Reshaping a minibinder against a cupin barrel protein

The surface that this binder covered on its target, a Cupin 2 conserved barrel domain-containing protein from the Terrabacteria group, had two main parts. One was a helix that mixed nonpolar and charged side chains, and the other a neighbouring patch rich in aspartate.

Target sequence: MKLYEQHLFDGIGYQKLFHYNAWRVAILNYIDELDCDNITHFQAHLNTDEAFVLLEGEAIIFFLNEDQSIEAVSLQKNVVLNVKKGVYHNHTLSKDAKLLIIENEDTCDENSPHYELSLEQRAFIIKHKVG

Starting binder, 90 residues: GPKTAAQVAETYEKNAVLLAQLIAALPQAKERHPKAVAEYKRTGSPEAKKEAKRQKRRIHDLKFYIGVVPERMLELEAEYEEAKAREAAQ

Predicted starting complex, target first:
Amino acid sequence: MKLYEQHLFDGIGYQKLFHYNAWRVAILNYIDELDCDNITHFQAHLNTDEAFVLLEGEAIIFFLNEDQSIEAVSLQKNVVLNVKKGVYHNHTLSKDAKLLIIENEDTCDENSPHYELSLEQRAFIIKHKVG
Amino acid sequence: GPKTAAQVAETYEKNAVLLAQLIAALPQAKERHPKAVAEYKRTGSPEAKKEAKRQKRRIHDLKFYIGVVPERMLELEAEYEEAKAREAAQ
């Protein structure tokens, strides 16, 4: 009988660690696509909230408002930030950032549409480099 | 680890393209704004009113970001020189 499991991920980008029933746990580390200069779109998850916890480094989550303005929120270490389902968002990370992510296990490209950023929205994002 | 000179140069080029696109978009917004205002004055259309507000905001934002992107490009120029120096020192 196996009593527990332990997971560590120090690689690049997103890694699912495990799931149970409807929810999964993942680690997100820096990847070049998350540099503020490289963000060209937001994504919404239609079937899940997405909880973020900043464990290390720095991160900003960007939210698309109904009037298409962007709200930038700096994550605080060890504070749970829960992104509501259907909210278009993206994030930029410092190179040493590590985030814990919890969301529905069935989250995939088919239920996660993209919103392509305008020129002005991209220019707004590049102001928010972390790290 | 820190970015390579090649990575910084690539990011610089992306910002240069963005700046060119912002500059090209400004006269289009400046042309569309007065047309939407005139349409609203003629018809009272809520849609024309929304378009006029959208184009006015767009002109303001474009002007602002045309100023911001060159500042980011200057930062990238400095990062490039630092990366080149690191690579030469190996």

Every structure and binding outcome described here came from prediction, and nothing was measured. The binder met the target with its N-terminal loop and two helices. Each mutant was made from the running best and compared with it, and its substitutions were carried forward only if it ranked better.

The first mutant, A25T, changed an alanine in the binder's first helix that only grazed target Leu119. It ranked worse. No reliable pose emerged to explain this, although threonine, with its branched beta carbon, generally suits a helix less well than alanine.

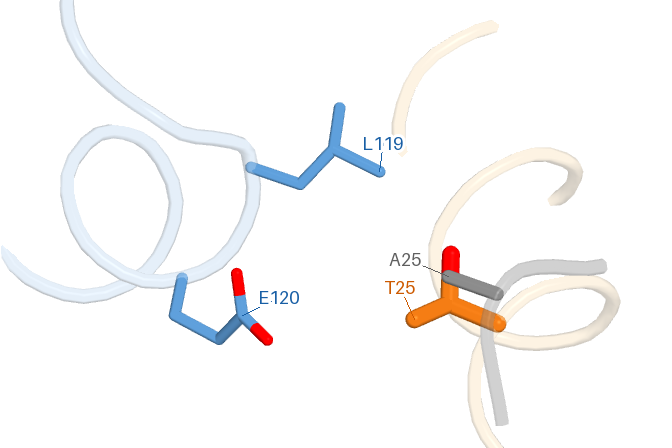
A25T near target Leu119 and Glu120, with the old side chain gray, the new one orange and target residues blue. The close-ups each come from a single predicted structure, whose polar contacts are dashed; the description keeps to bonds found in a majority of the models.

L22M altered a leucine one turn earlier, which rested against target Leu119. Predicted affinity was higher, and this became the running best. Met22 kept that contact and also reached target Ala123, while binder Tyr65 gained contact with target Lys127. The longer, flexible side chain probably covered this nonpolar patch more fully.

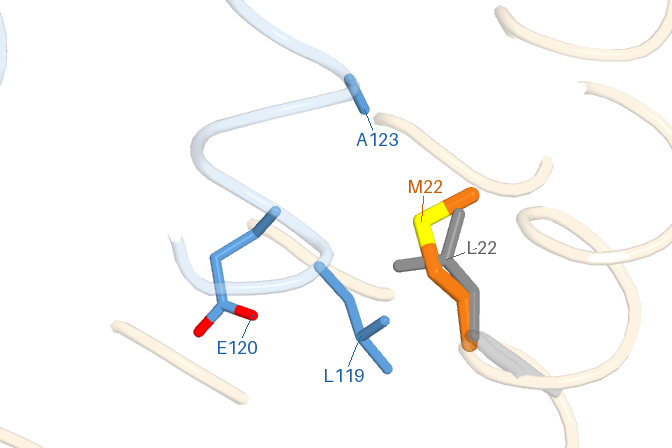
L22M beside target Leu119, Glu120 and Ala123.

In the binder's second helix, Y65G removed a ring that lay across target Glu120, Ala123, Phe124 and Lys127. The modelled interface improved, and the substitution was kept. Gly65 merely brushed target Ala123, and binder Leu18 lost its contact with that residue, so the contacts did not explain the gain. Perhaps the tyrosine had crowded the helices.

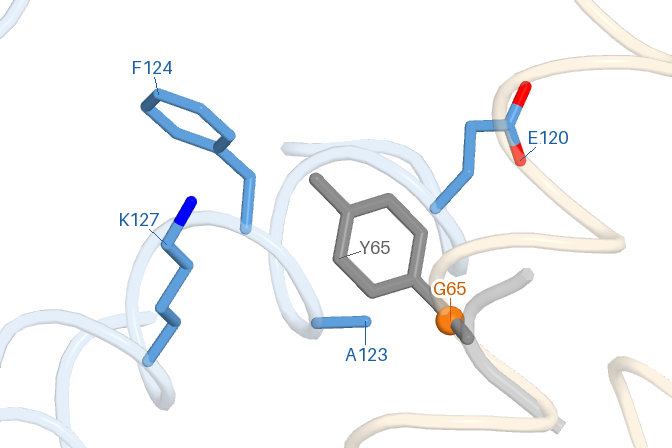
Y65G facing target Glu120, Ala123, Phe124 and Lys127.

A25E/D61R/F64W changed binder Ala25, at the edge of target Leu119, along with Asp61 and Phe64, which touched target Glu120 and Lys127 respectively. Computed binding went down. On the target, the new glutamate met Leu119 but sat near Glu120, the arginine touched Ser69 and Glu120, and the tryptophan covered Ala123, Phe124 and Lys127. Binder Arg57 and Arg58 lost their respective salt bridges to target Asp67 and Glu120. Those losses and the adjacent negative charges may have outweighed the added packing.

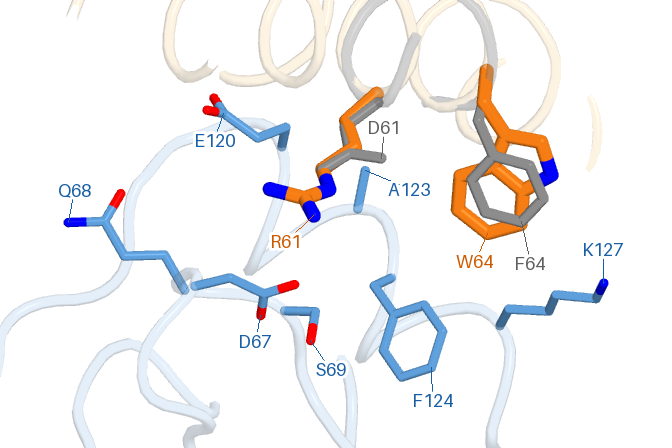
D61R/F64W with target residues including Asp67, Ser69, Glu120, Phe124 and Lys127.

N15L/M22I/L62R replaced binder Asn15, hydrogen-bonded to target Asp37, together with Met22 on target Leu119 and Ala123, and Leu62 on target Glu120. This was a poorer predicted binder. Leu15 traded the hydrogen bond for contact with target Ile126, and Ile22 reached only target Leu119. Arg62 formed a salt bridge with target Glu120, but binder Arg58 no longer lay against that glutamate. Any of the three could have been responsible.

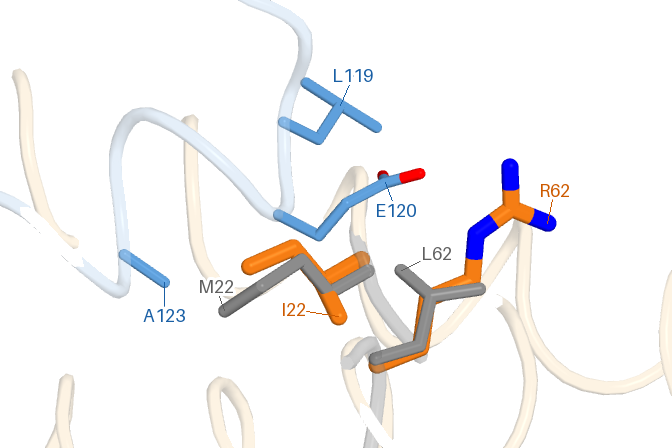
M22I/L62R beside target Leu119, Glu120 and Ala123.

At the binder's N-terminus, G1I replaced a glycine in faint contact with target Lys95. Predicted affinity was lower. Ile1 made a backbone hydrogen bond to that lysine, so the contacts offered no clear reason for the decline.

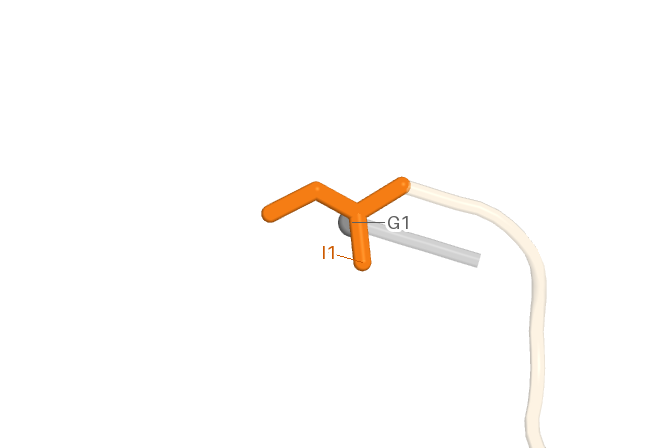
G1I, with no target residue near enough to be drawn.

L62K changed only the second-helix leucine that leaned on target Glu120. The mutant ranked far worse and could not be placed with confidence. A lysine might seem a natural partner for glutamate, but leucine's nonpolar contact may have mattered more, especially with binder Arg58 already supplying a positive charge.

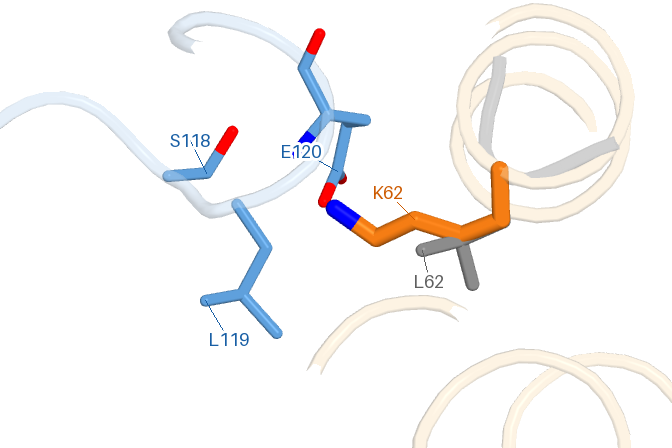
L62K laid onto the earlier design's pose, near target Ser118, Leu119 and Glu120.

K3Y exchanged the lysine in the binder's opening loop that formed a salt bridge with target Asp35. Computed binding went down sharply, and the pose became uncertain. A neutral ring presumably could not replace a positive charge beside this acidic patch.

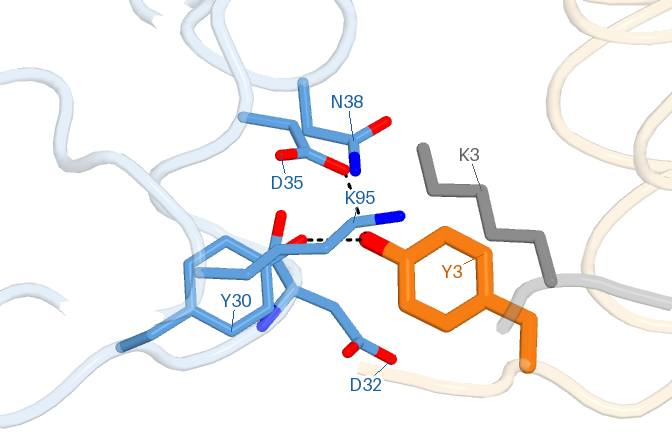
K3Y among target Tyr30, Asp32, Asp35, Asn38 and Lys95.

G1N returned to the binder glycine that skimmed target Lys95. Predicted affinity was essentially unchanged, and the glycine stayed. Asn1 touched the lysine just as lightly, while binder Lys3 gained a salt bridge to target Asp32 without evident benefit.

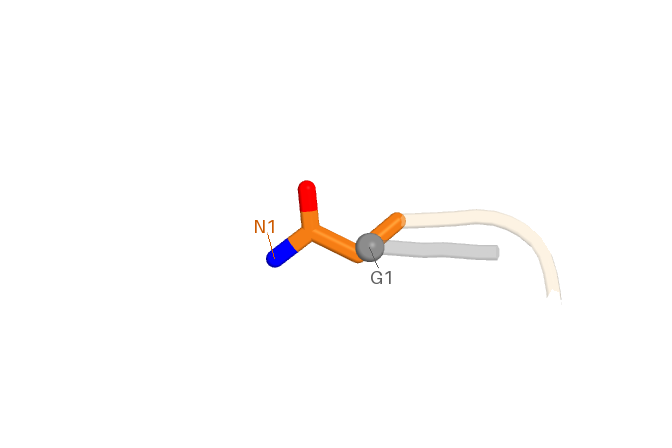
G1N, shown without target residues because none lay close enough.

Y12F/A20E/R58K combined two binder positions lacking steady target contact with Arg58, which lay against target Glu120 and paired with its charge. The modelled interface deteriorated. Phe12 and Glu20 made no steady contact either, and Lys58 still touched the glutamate but lost the salt bridge. Lysine's shorter reach was a plausible cause, though it was not tested alone.

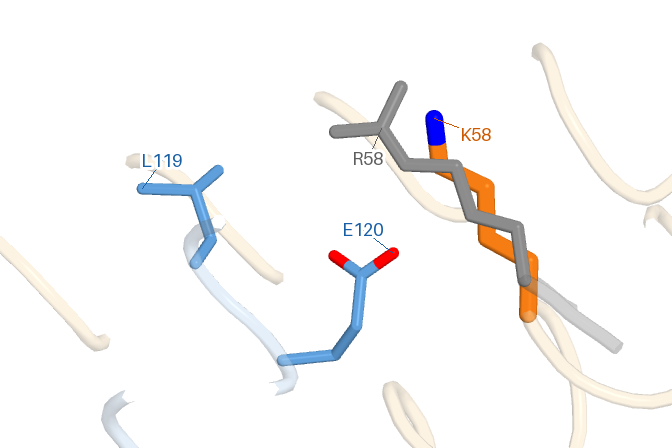
R58K next to target Leu119 and Glu120.

N15K replaced the first-helix asparagine that hydrogen-bonded to target Asp37. The result was a much poorer predicted binder with no dependable pose. Together with the earlier mutant carrying leucine here, this suggested a need for a compact polar group, which an opposite charge alone did not meet.

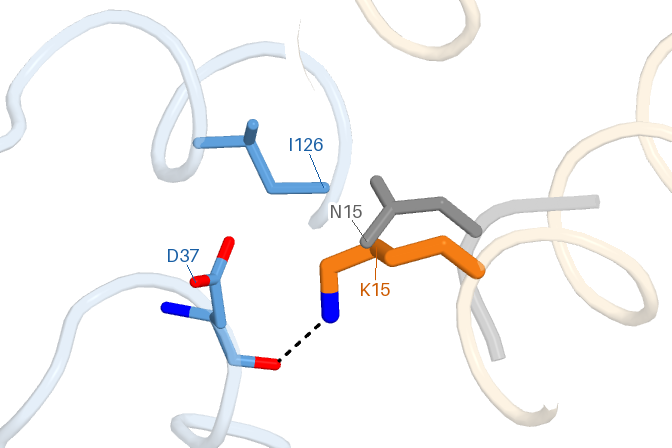
N15K near target Asp37 and Ile126.

V17I/L62M/G65F involved binder Val17, which had no steady target contact, Leu62 on target Glu120, and Gly65, just touching target Ala123. Predicted affinity was far lower, and no trustworthy arrangement was found. Restoring a ring at binder position 65 may have brought back crowding, but its effect could not be separated from the others.

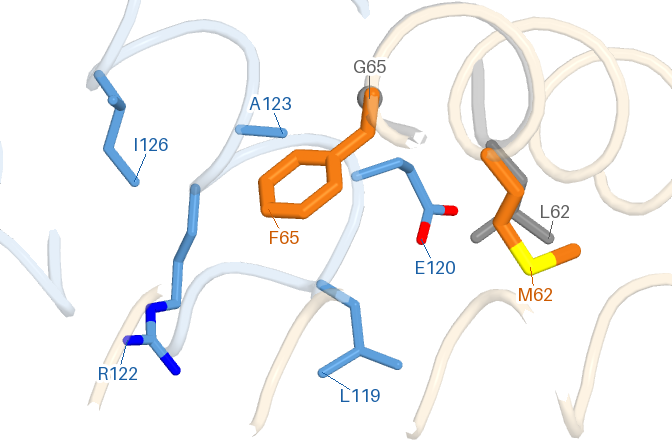
L62M/G65F laid onto the earlier design's pose, with target Leu119, Glu120, Arg122, Ala123 and Ile126.

Q7E/H60E/G67L changed binder Gln7, which grazed target Asp32, and binder His60 and Gly67, neither in steady contact with the target. It ranked worse. None of the new residues held a contact, and binder Leu62 came away from target Glu120. Repulsion between binder Glu7 and the acidic patch may have contributed.

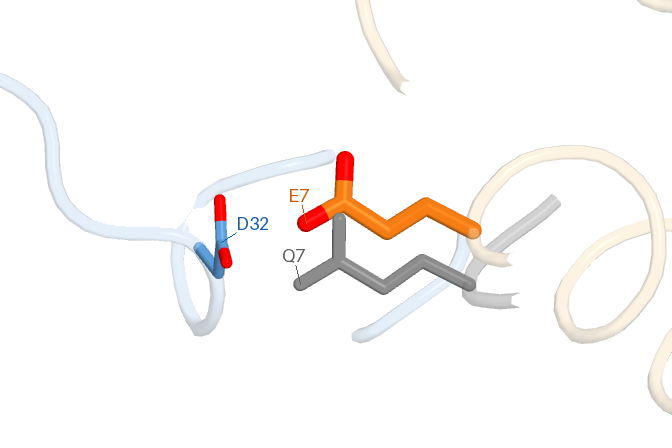
Q7E beside target Asp32.

K3N/A25F/V69F replaced binder Lys3, the salt-bridge partner of target Asp35, plus Ala25 and Val69, which lightly touched target Leu119 and Ala123 respectively. Computed binding fell steeply, leaving the binder's placement unresolved. Losing the lysine echoed K3Y, although the two bulky rings could also have been at fault.

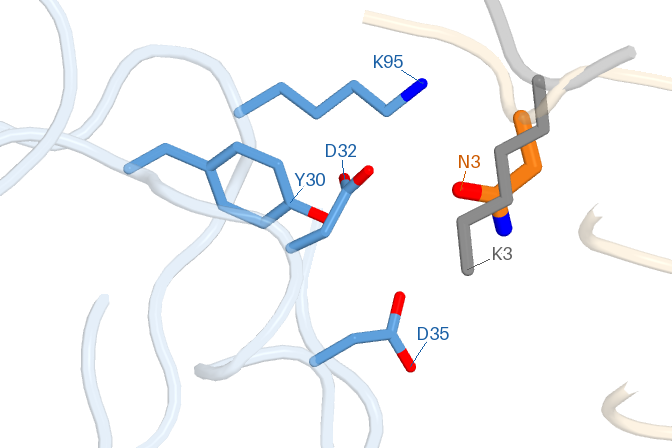
K3N laid onto the earlier design's pose, near target Tyr30, Asp32, Asp35 and Lys95.

N15I/R58M/V68Q altered the binder's hydrogen-bond partner for target Asp37, its salt-bridge partner for target Glu120, and a valine resting on target Lys127. This mutant ranked far worse. Its contacts could not be read reliably, but isoleucine and methionine lack the groups that made those polar links, a likely part of the cost.

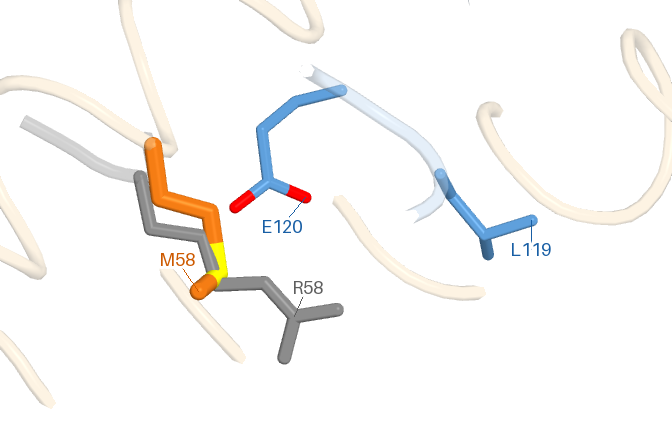
R58M near target Leu119 and Glu120.

G1Q/Q21E/R58Q changed binder Gly1, brushing target Lys95, Gln21, against target Leu119, and Arg58, paired with target Glu120. It was a better predicted binder, and all three substitutions entered the running best. Gln1 and Glu21 kept the old contacts, while Gln58 replaced the salt bridge with a hydrogen bond. That bond may have preserved the link to the glutamate, but the contacts did not account for the gain.

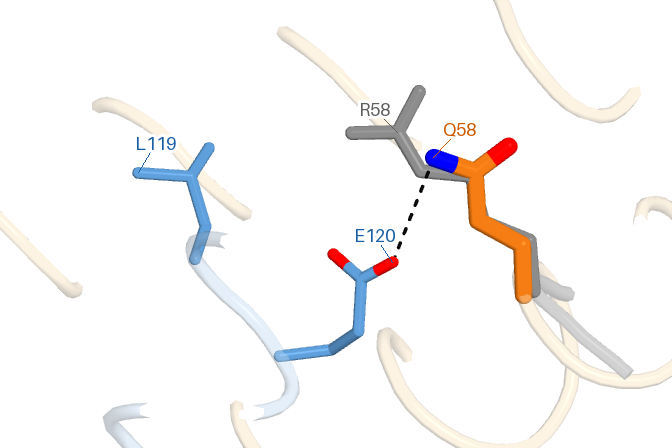
R58Q alongside target Leu119 and Glu120.

E21Q then reverted just the binder glutamate lying on target Leu119. Predicted affinity was much lower, with no convincing pose. Glu21 evidently mattered in this background, possibly through charge balance, even though glutamine had served there earlier.

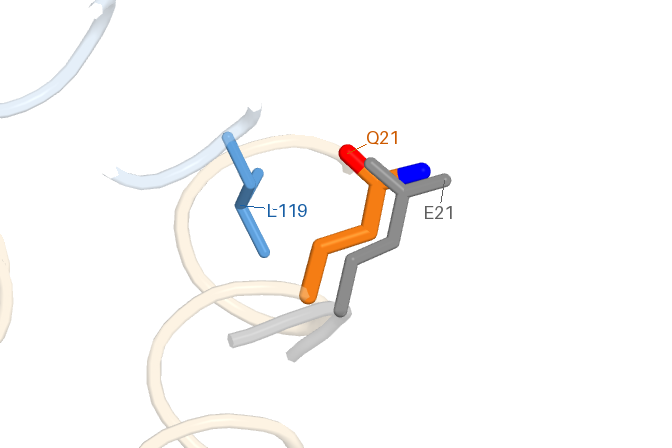
E21Q next to target Leu119.

E21Q/Q58R/P70A changed the same glutamate on target Leu119, the glutamine hydrogen-bonded to target Glu120, and a second-helix proline without steady target contact. Computed binding went up, making this the running best. Gln21 stayed on target Leu119, and Arg58 regained its packing and salt bridge with target Glu120. Ala70 made no steady contact, but neighbouring binder Val69 settled onto target Ala123. Removing the proline may have regularized the helix, and Gln21 may have been acceptable only alongside Arg58, although neither idea was tested separately.

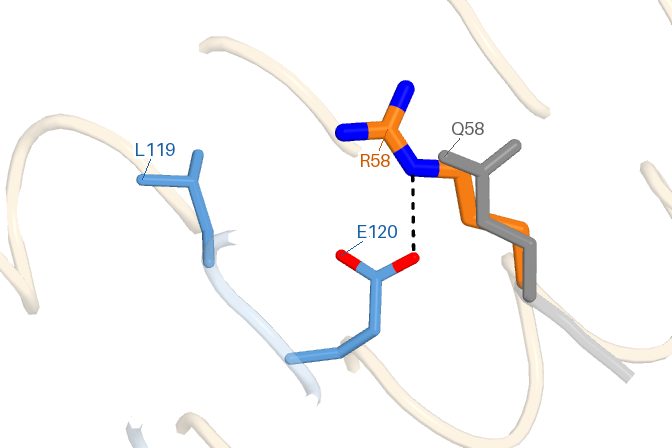
Q58R with target Leu119 and Glu120.

That mutant was the overall best. It ranked far better than the start, had a confidently predicted interface, and carried the net substitutions G1Q/L22M/Y65G/P70A.

Final sequence: QPKTAAQVAETYEKNAVLLAQMIAALPQAKERHPKAVAEYKRTGSPEAKKEAKRQKRRIHDLKFGIGVVAERMLELEAEYEEAKAREAAQ

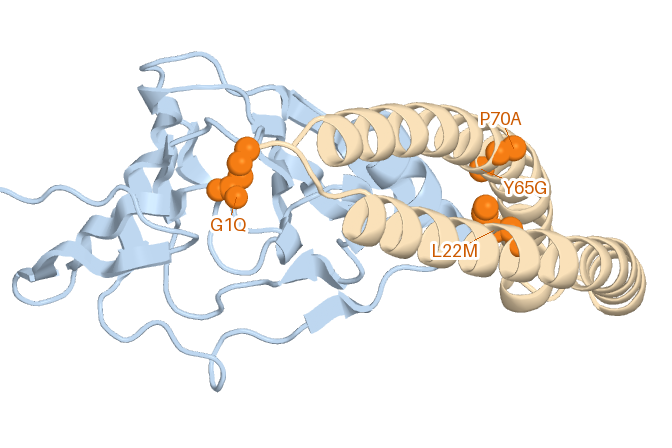
The whole final complex, with the target pale blue, the binder pale orange and side chains that differ from the start as orange spheres.

Along the target helix, the predictions favored well-fitted packing. Binder Leu18, Gln21 and Met22 gathered around target Leu119, with methionine also reaching target Ala123. Binder Val69 met that alanine too, and binder Phe64 and Val68 covered target Lys127. Glycine was preferred to tyrosine at binder position 65, and alanine possibly to proline at 70. Target Glu120 was best served by leucine at binder position 62 and a polar partner at 58, either arginine or, in the company of binder Glu21, glutamine.

At the acidic patch, the predictions favored a lysine at binder position 3 for target Asp32 and Asp35, and a compact asparagine at 15 for target Asp37. Binder Lys14 and Arg72, never varied, added links to target Asn38 and Asp37 respectively. The changes to avoid were removing binder Lys3, replacing binder Asn15 and putting a positive charge at position 62. Every mutant that enlarged binder Ala25 also ranked worse.